Designing a minibinder for a DUF3006 protein

The target is a DUF3006 domain-containing protein from Bacillales.

Target sequence: MEKYTLDRFDEDYAVLLKYPTEDEQLLIPKENLREFHEGDIMLVKQEGEEFSFLPLKTETDAMKSKVNNLINKLKTK

Starting binder: MSEEEELEKALEMRYLVRFLKQEFKERKGKDIEVMEEFLKSVLKFFYEILEEIKNEEYKERALKQIEELKEILEEFKKENQ

In silico complex, binder last:
């Protein structure tokens, strides 16, 4: 199992990028990630021809906090 | 900066750009002048980070985020004419 970020939804697919290097891409049908949002970090497991996804909420929230802290710094000069 | 810090900065830049894209889709027409000034501040900050990145791969990632941010700013300006 490896970590991926859901980078974006593009037409019928979700584009997943390997975390943190983003040097590998997976295209997953949107319907397989209905409960996920852009920016979510997850574990991806391939079982034969099928993929399963486990959300990593703590890591997603940590990244959101880093981004929010940066935004606040840039606003409050 | 270490190469590990450079990678982390490039990753955070991507995450921030993604967040800003979502925010601007939801906030069209709100506080236009304040949002434009904020985007310019973020862009300036991104250029400061870019100057500190030495690894060529990470620099290229940062440049892509700068270009995406410029596109967001230009799209924002167009829609608020």
């Amino acid at each position: 199992m490896e970590k991926y970020t859901l980078d974006r939804f593009d037409e019928d697919y979700a584009v997943l990028l390997k975390y943190p290097t983003e040097d590998e891409q997976l295209l997953i049908p949107k319907e397989n990630l209905r409960e996920f949002h852009e920016g979510d970090i997850m574990l991806v497991k391939q079982e034969g021809e099928e993929f399963s996804f486990l959300p990593l909420k703590t890591e997603t929230d940590a990244m959101k906090s880093k981004v929010n802290n940066l935004i606040n710094k840039l606003k409050t000069k | 900066m270490s190469e590990e810090e450079e990678l982390e900065k490039a990753l955070e830049m991507r995450y921030l750009v993604r967040f800003l894209k979502q925010e601007f889709k939801e906030r069209k027409g709100k506080d236009i002048e304040v949002m434009e000034e904020f985007l310019k501040s973020v862009l300036k900050f991104f250029y400061e980070i870019l100057e500190e990145i030495k690894n060529e791969e990470y620099k290229e990632r940062a440049l892509k985020q700068i270009e995406e941010l410029k596109e967001i700013l230009e799209e924002f300006k167009k829609e608020n004419q």

Every structure and binding outcome here is a computed prediction, not a measurement.

In what direction, if any, would A10L and S41N, at two binder positions with no steady target contact, move predicted binding? Upward, and both mutations are carried forward. L10 makes no lasting contact, but N41, in helix 2, hydrogen-bonds to the backbone of target L74. That bond may explain the gain, though neither mutation is tested alone.

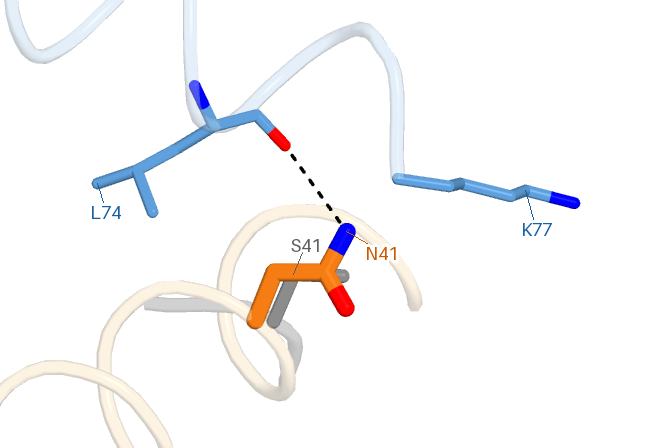
S41N near target L74 and K77, with the old side chain gray, the new one orange and target residues blue. Throughout, dashed lines are the polar contacts of just the one model drawn; the discussion ignores those that don't recur across predictions.

What happens when the binder carries E8D, Y15S and F45I, where E8 grazes target K66, Y15 lies against target G39, M63 and V67, and F45 against target L70 and L74? Predicted binding deteriorates, and the mutant is dropped. D8 still grazes target K66, but S15 keeps only target M63 and I45 only target L74. Removing two rings plausibly leaves less nonpolar surface buried.

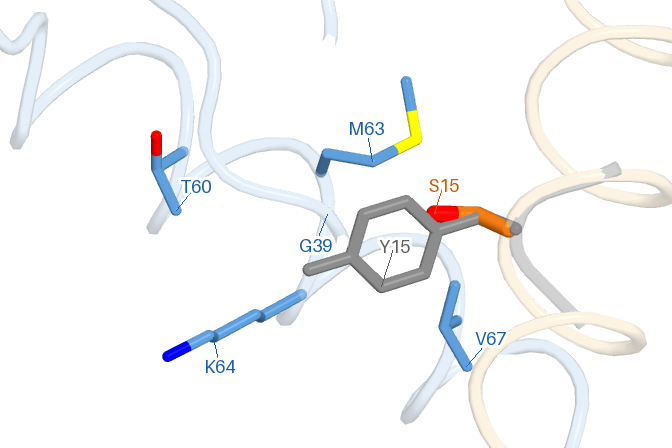
Y15S near target G39, M63 and V67.

If we make Y15L at that same helix 1 position, plus E37M at a helix 2 position without steady contact, do we lose affinity? Yes, predicted affinity falls far below that of the best design so far. L15 reaches target M63 and V67 but not G39, and M37 finds no partner. These modest changes do not explain so large a fall.

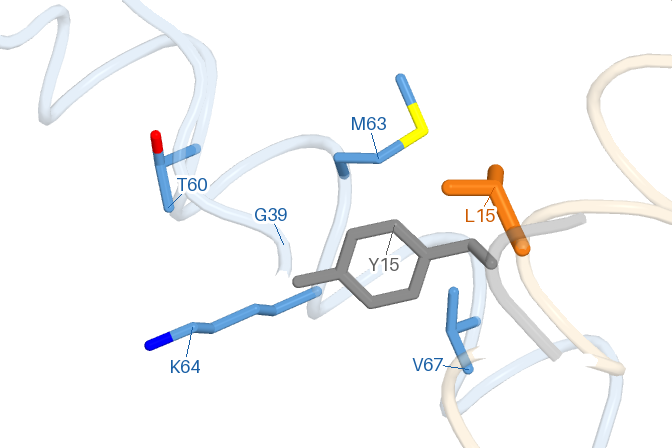
Y15L near target G39, M63 and V67.

Which way would E8D, R14K and Q22L move binding, given that E8 brushes target K66, R14 forms a salt bridge with target D7 near target R8, and Q22 hydrogen-bonds to target E38? Predicted binding stays about level, so none is kept. D8 and L22 lose contact, while K14 bridges target D7 and E22. Lysine may suffice because it preserves the positive charge.

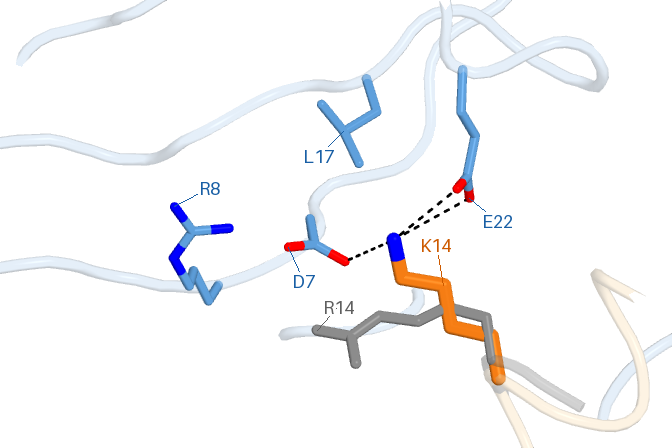
R14K near target D7, R8 and E22.

What happens with L11N, E12I and R61H, where L11 nestles among target Y19, P20, E22 and M63, E12 skims target K66 and V67, and R61 bonds to target E22 and the target's T21 backbone? Predicted binding is roughly unchanged, and the best design so far stands. N11 makes only faint contact, but I12 meets target M63, and H61 touches target T21 and hydrogen-bonds to target D23. These gains may offset the missing leucine.

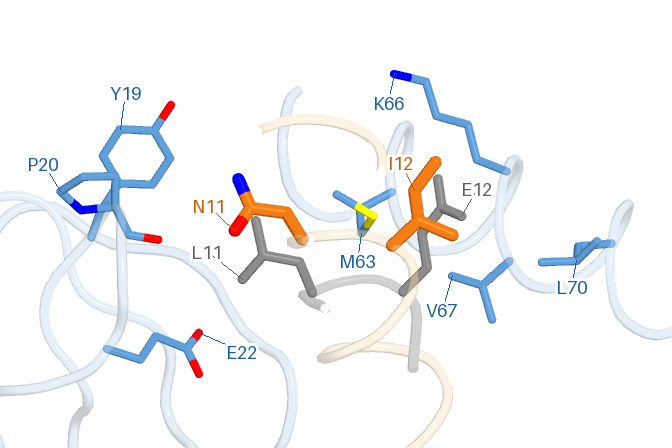
L11N and E12I near target Y19, P20, M63 and K66.

If we make E12L and V42W, replacing that lightly engaged glutamate and a helix 2 valine resting on target L74, do we lose affinity? Yes, predicted affinity falls sharply. L12 reaches target L70 and W42 spans target L70, I71 and L74, but binder F38, N41 and F45 all lose their hold on target L74. The bulky tryptophan may displace its neighbors.

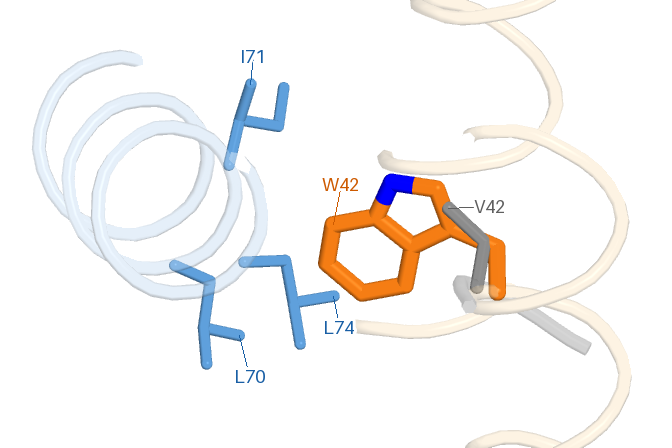
V42W near target L70, I71 and L74.

In what direction would L11A and E37Y move binding, when L11 touches four target residues and E37 none steadily? Downward, by prediction. Y37 lies against target K77 and hydrogen-bonds to its backbone, but A11 hardly reaches target Y19, E22 and M63. Alanine is probably too short to fill the space between the target's loop and helix.

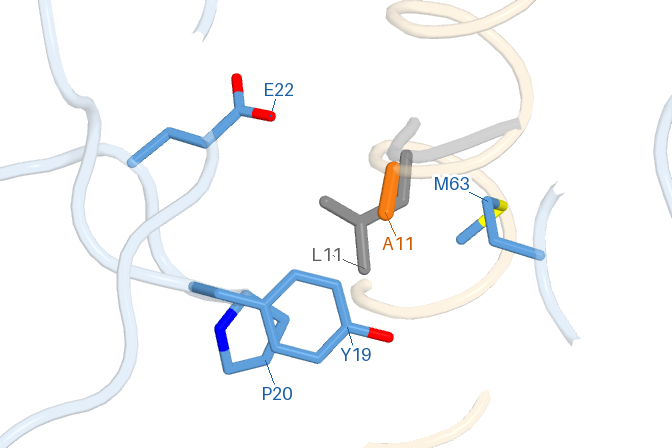
L11A near target Y19, P20, E22 and M63.

What happens with E37Q and R61L, which replace the unengaged glutamate and the helix 3 arginine holding target T21 and E22? Binding is expected to deteriorate. Q37 has no steady partner, and L61 merely rests on target T21. Leucine's side chain can form neither a hydrogen bond nor a salt bridge, so it may suit this polar loop poorly.

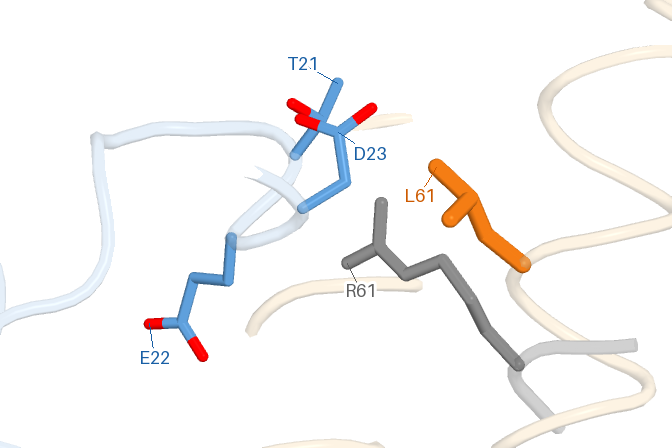
R61L near target T21, E22 and D23.

If we make L11N, V42I and R61N, changing two residues on the target's Y19–E22 loop and the valine on target L74, do we lose affinity? Yes, the predicted loss is large. N11 holds only target P20, I42 stays on target L74, and N61 loses contact. Unlike the earlier L11N mutant, this one lacks I12 and H61 to compensate, which may account for the difference.

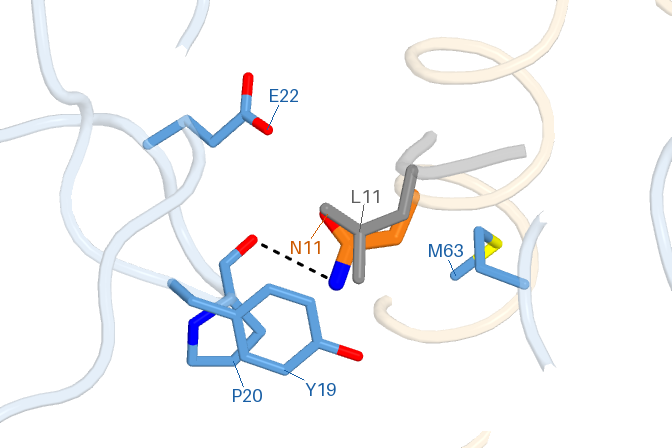
L11N near target Y19, P20, E22 and M63.

Which way would V17I, F19Y and E37R move binding, when only F19 has a steady contact, with target I71? Upward, the prediction says, and all three join the best design so far. Y19 keeps its ring against target I71 and adds a hydrogen bond to target K75. Since I17 and R37 make no steady contact, the new hydroxyl is a plausible cause, though it is not isolated.

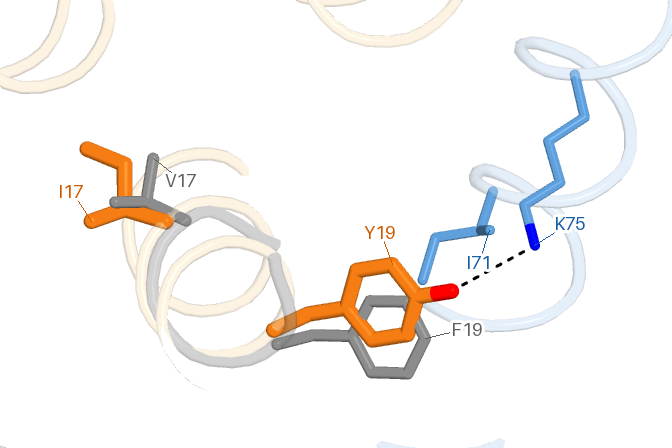
F19Y and V17I with target I71 and K75.

What happens when the binder carries G29K in a loop and K44E in helix 2, where neither original residue engages the target? Predicted binding improves, and both are kept. The new residues also lack steady contacts, so any explanation is indirect. Elsewhere, binder N41 settles against target L74 and K77, binder R61 regains a salt bridge to target E22, and binder R27 is no longer near the like-charged target K75.

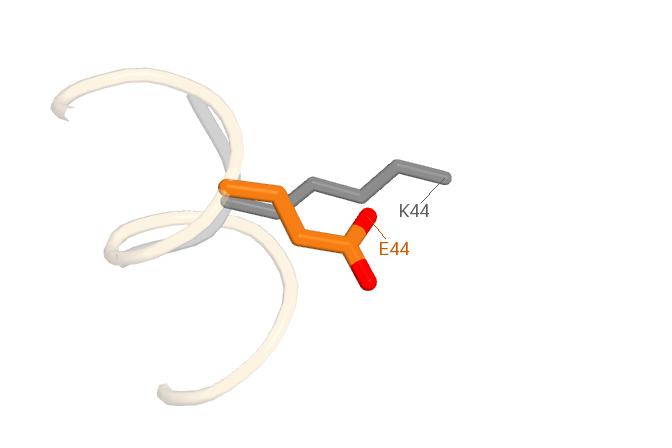
K44E, with no target residue close enough to draw.

If we make R14G and Y15A, removing a salt bridge to target D7 and a ring that bonds to the target's G39 backbone and covers its M63 and V67, do we lose affinity? Yes, predicted affinity falls. G14 has no steady partner, and A15 touches only target M63. Lost contacts may be responsible, and glycine may also loosen helix 1.

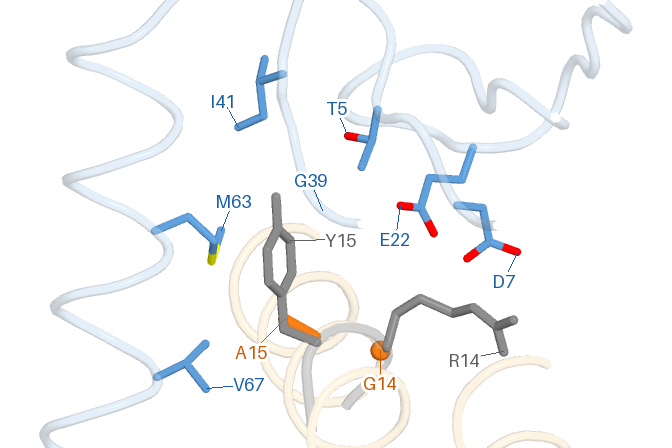
R14G and Y15A near target D7, G39, M63 and V67.

In what direction would E12F and R61K move binding, now that E12 pairs with target K66 and touches target L70, while R61 holds target T21 and E22? Predicted binding stays about where it is, and neither is adopted. F12 spreads over target M63, K66, V67 and L70, while K61 keeps the backbone bond and pairs with target D23 instead. The exchanges appear to balance.

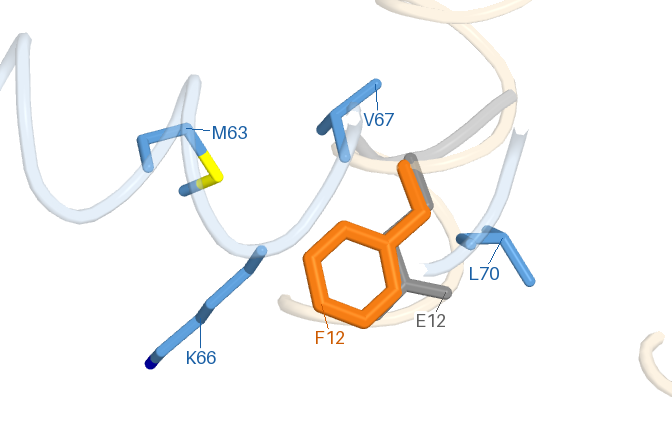
E12F near target M63, K66, V67 and L70.

What happens with L11A and E57Y, which replace the leucine between the target's loop and helix and an unengaged helix 3 glutamate? Predicted binding worsens. A11 only brushes target Y19 and M63, Y57 scarcely reaches target D23, and binder R14 loses its bridge to target D7. An underfilled position 11 is again a likely cause.

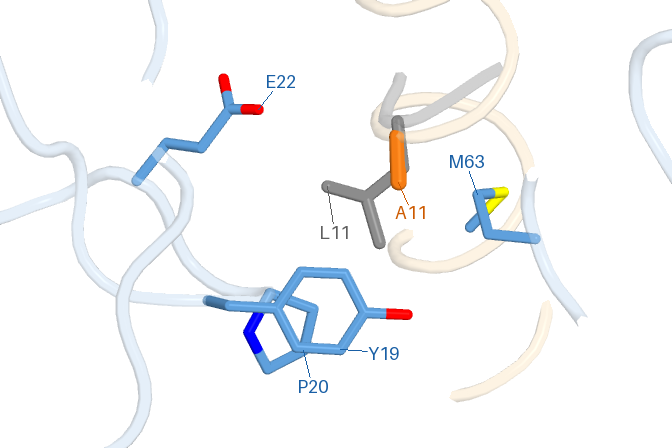
L11A near target Y19, P20, E22 and M63.

If we make E23L, R37Y and E75K, where the only contact is R37 grazing target K77, do we lose affinity? No, predicted affinity is about the same, though the mutant is not kept. Y37 rests on target K77 and bonds to its backbone, while L23 and K75 of the binder stay unengaged. Losses elsewhere, including binder Y19's bond to target K75, may cancel the gain.

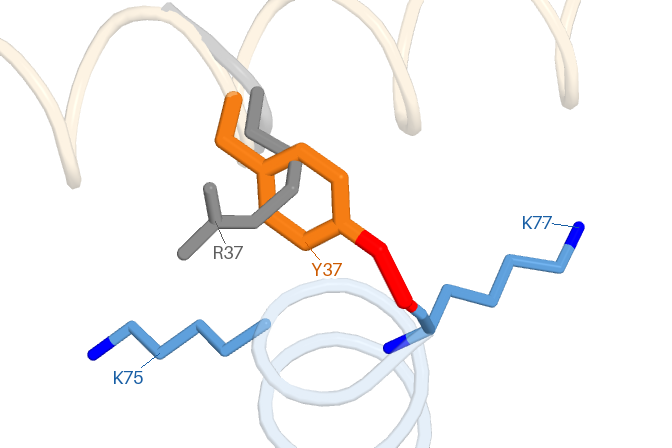
R37Y near target K75 and K77.

Which way would Y15A and K21R move binding, when Y15 covers target G39, M63 and V67 and K21 has no steady partner? Neither way to speak of, by prediction, so the best design so far remains. A15 touches just target V67, and R21 nothing steadily. The contacts do not explain this tolerance, but it suggests that R14G contributes to the earlier loss with Y15A.

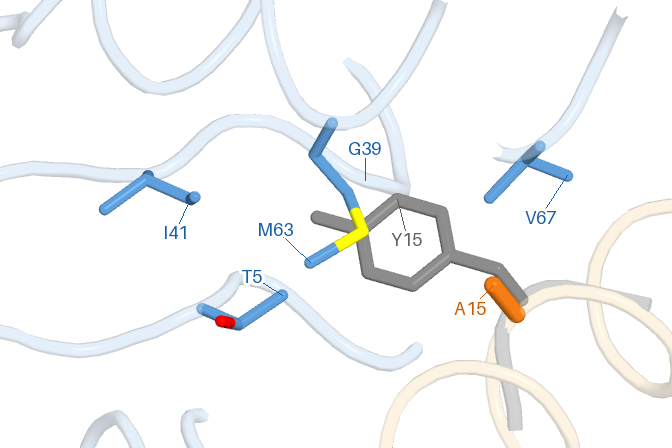
Y15A near target G39, M63 and V67.

What happens with L11A and V42T, where L11 sits among its four target partners and V42 now only skims target L74? Predicted binding deteriorates greatly. A11 again makes faint contact, and T42 presses on target L74. A polar hydroxyl beside this nonpolar patch may compound the loss of leucine.

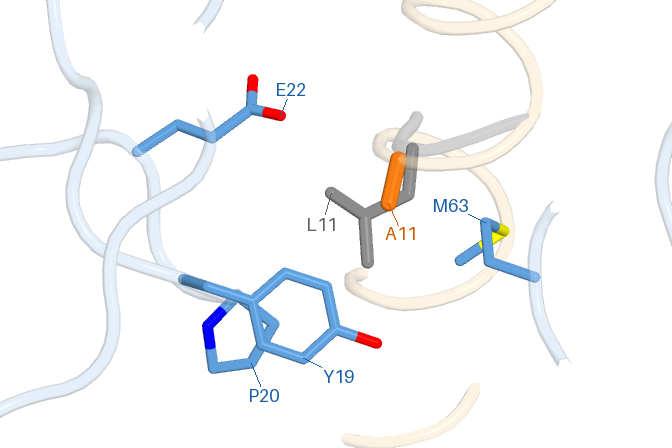
L11A near target Y19, P20, E22 and M63.

The best design overall carries A10L, V17I, F19Y, G29K, E37R, S41N and K44E. Its interface is confidently modeled, and it is predicted to bind far better than the starting binder.

Final binder: MSEEEELEKLLEMRYLIRYLKQEFKERKKKDIEVMERFLKNVLEFFYEILEEIKNEEYKERALKQIEELKEILEEFKKENQ

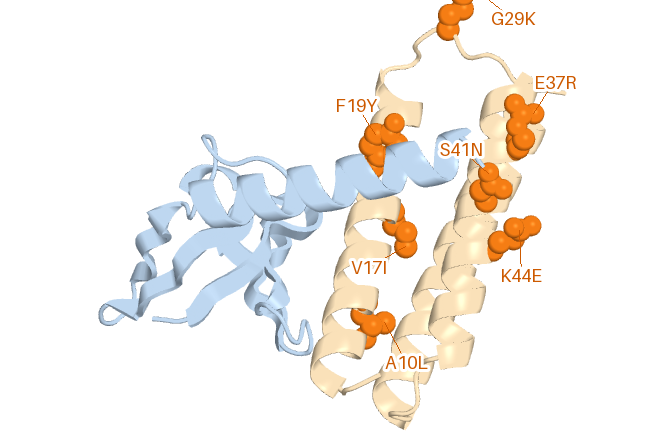
The final complex, with the target pale blue, the binder pale orange and side chains changed from the start as orange spheres.

What does this target want from a binder? The predictions favor nonpolar side chains along the target helix from M63 to L74, supplied by binder L11, Y15, L16, Y19, F38 and F45. Around them they favor hydrogen bonds, from binder Y19 to target K75 and from binder N41 to the backbone of target L74. Complementary charges complete the modeled interface: binder E8 and E12 face target K66, binder R14 and R18 face target D7, and binder R61 faces target E22. Mutants with lysine at 14, phenylalanine at 12, or lysine or histidine at 61 hold their predicted binding.

The predictions disfavor mutants with alanine at binder position 11, glycine at 14, leucine or asparagine at 61, or tryptophan, isoleucine or threonine in place of V42. Position 15 is less clear, since serine and leucine accompany losses while alanine is tolerated once. Every mutant combines mutations, so each of these preferences is an inference.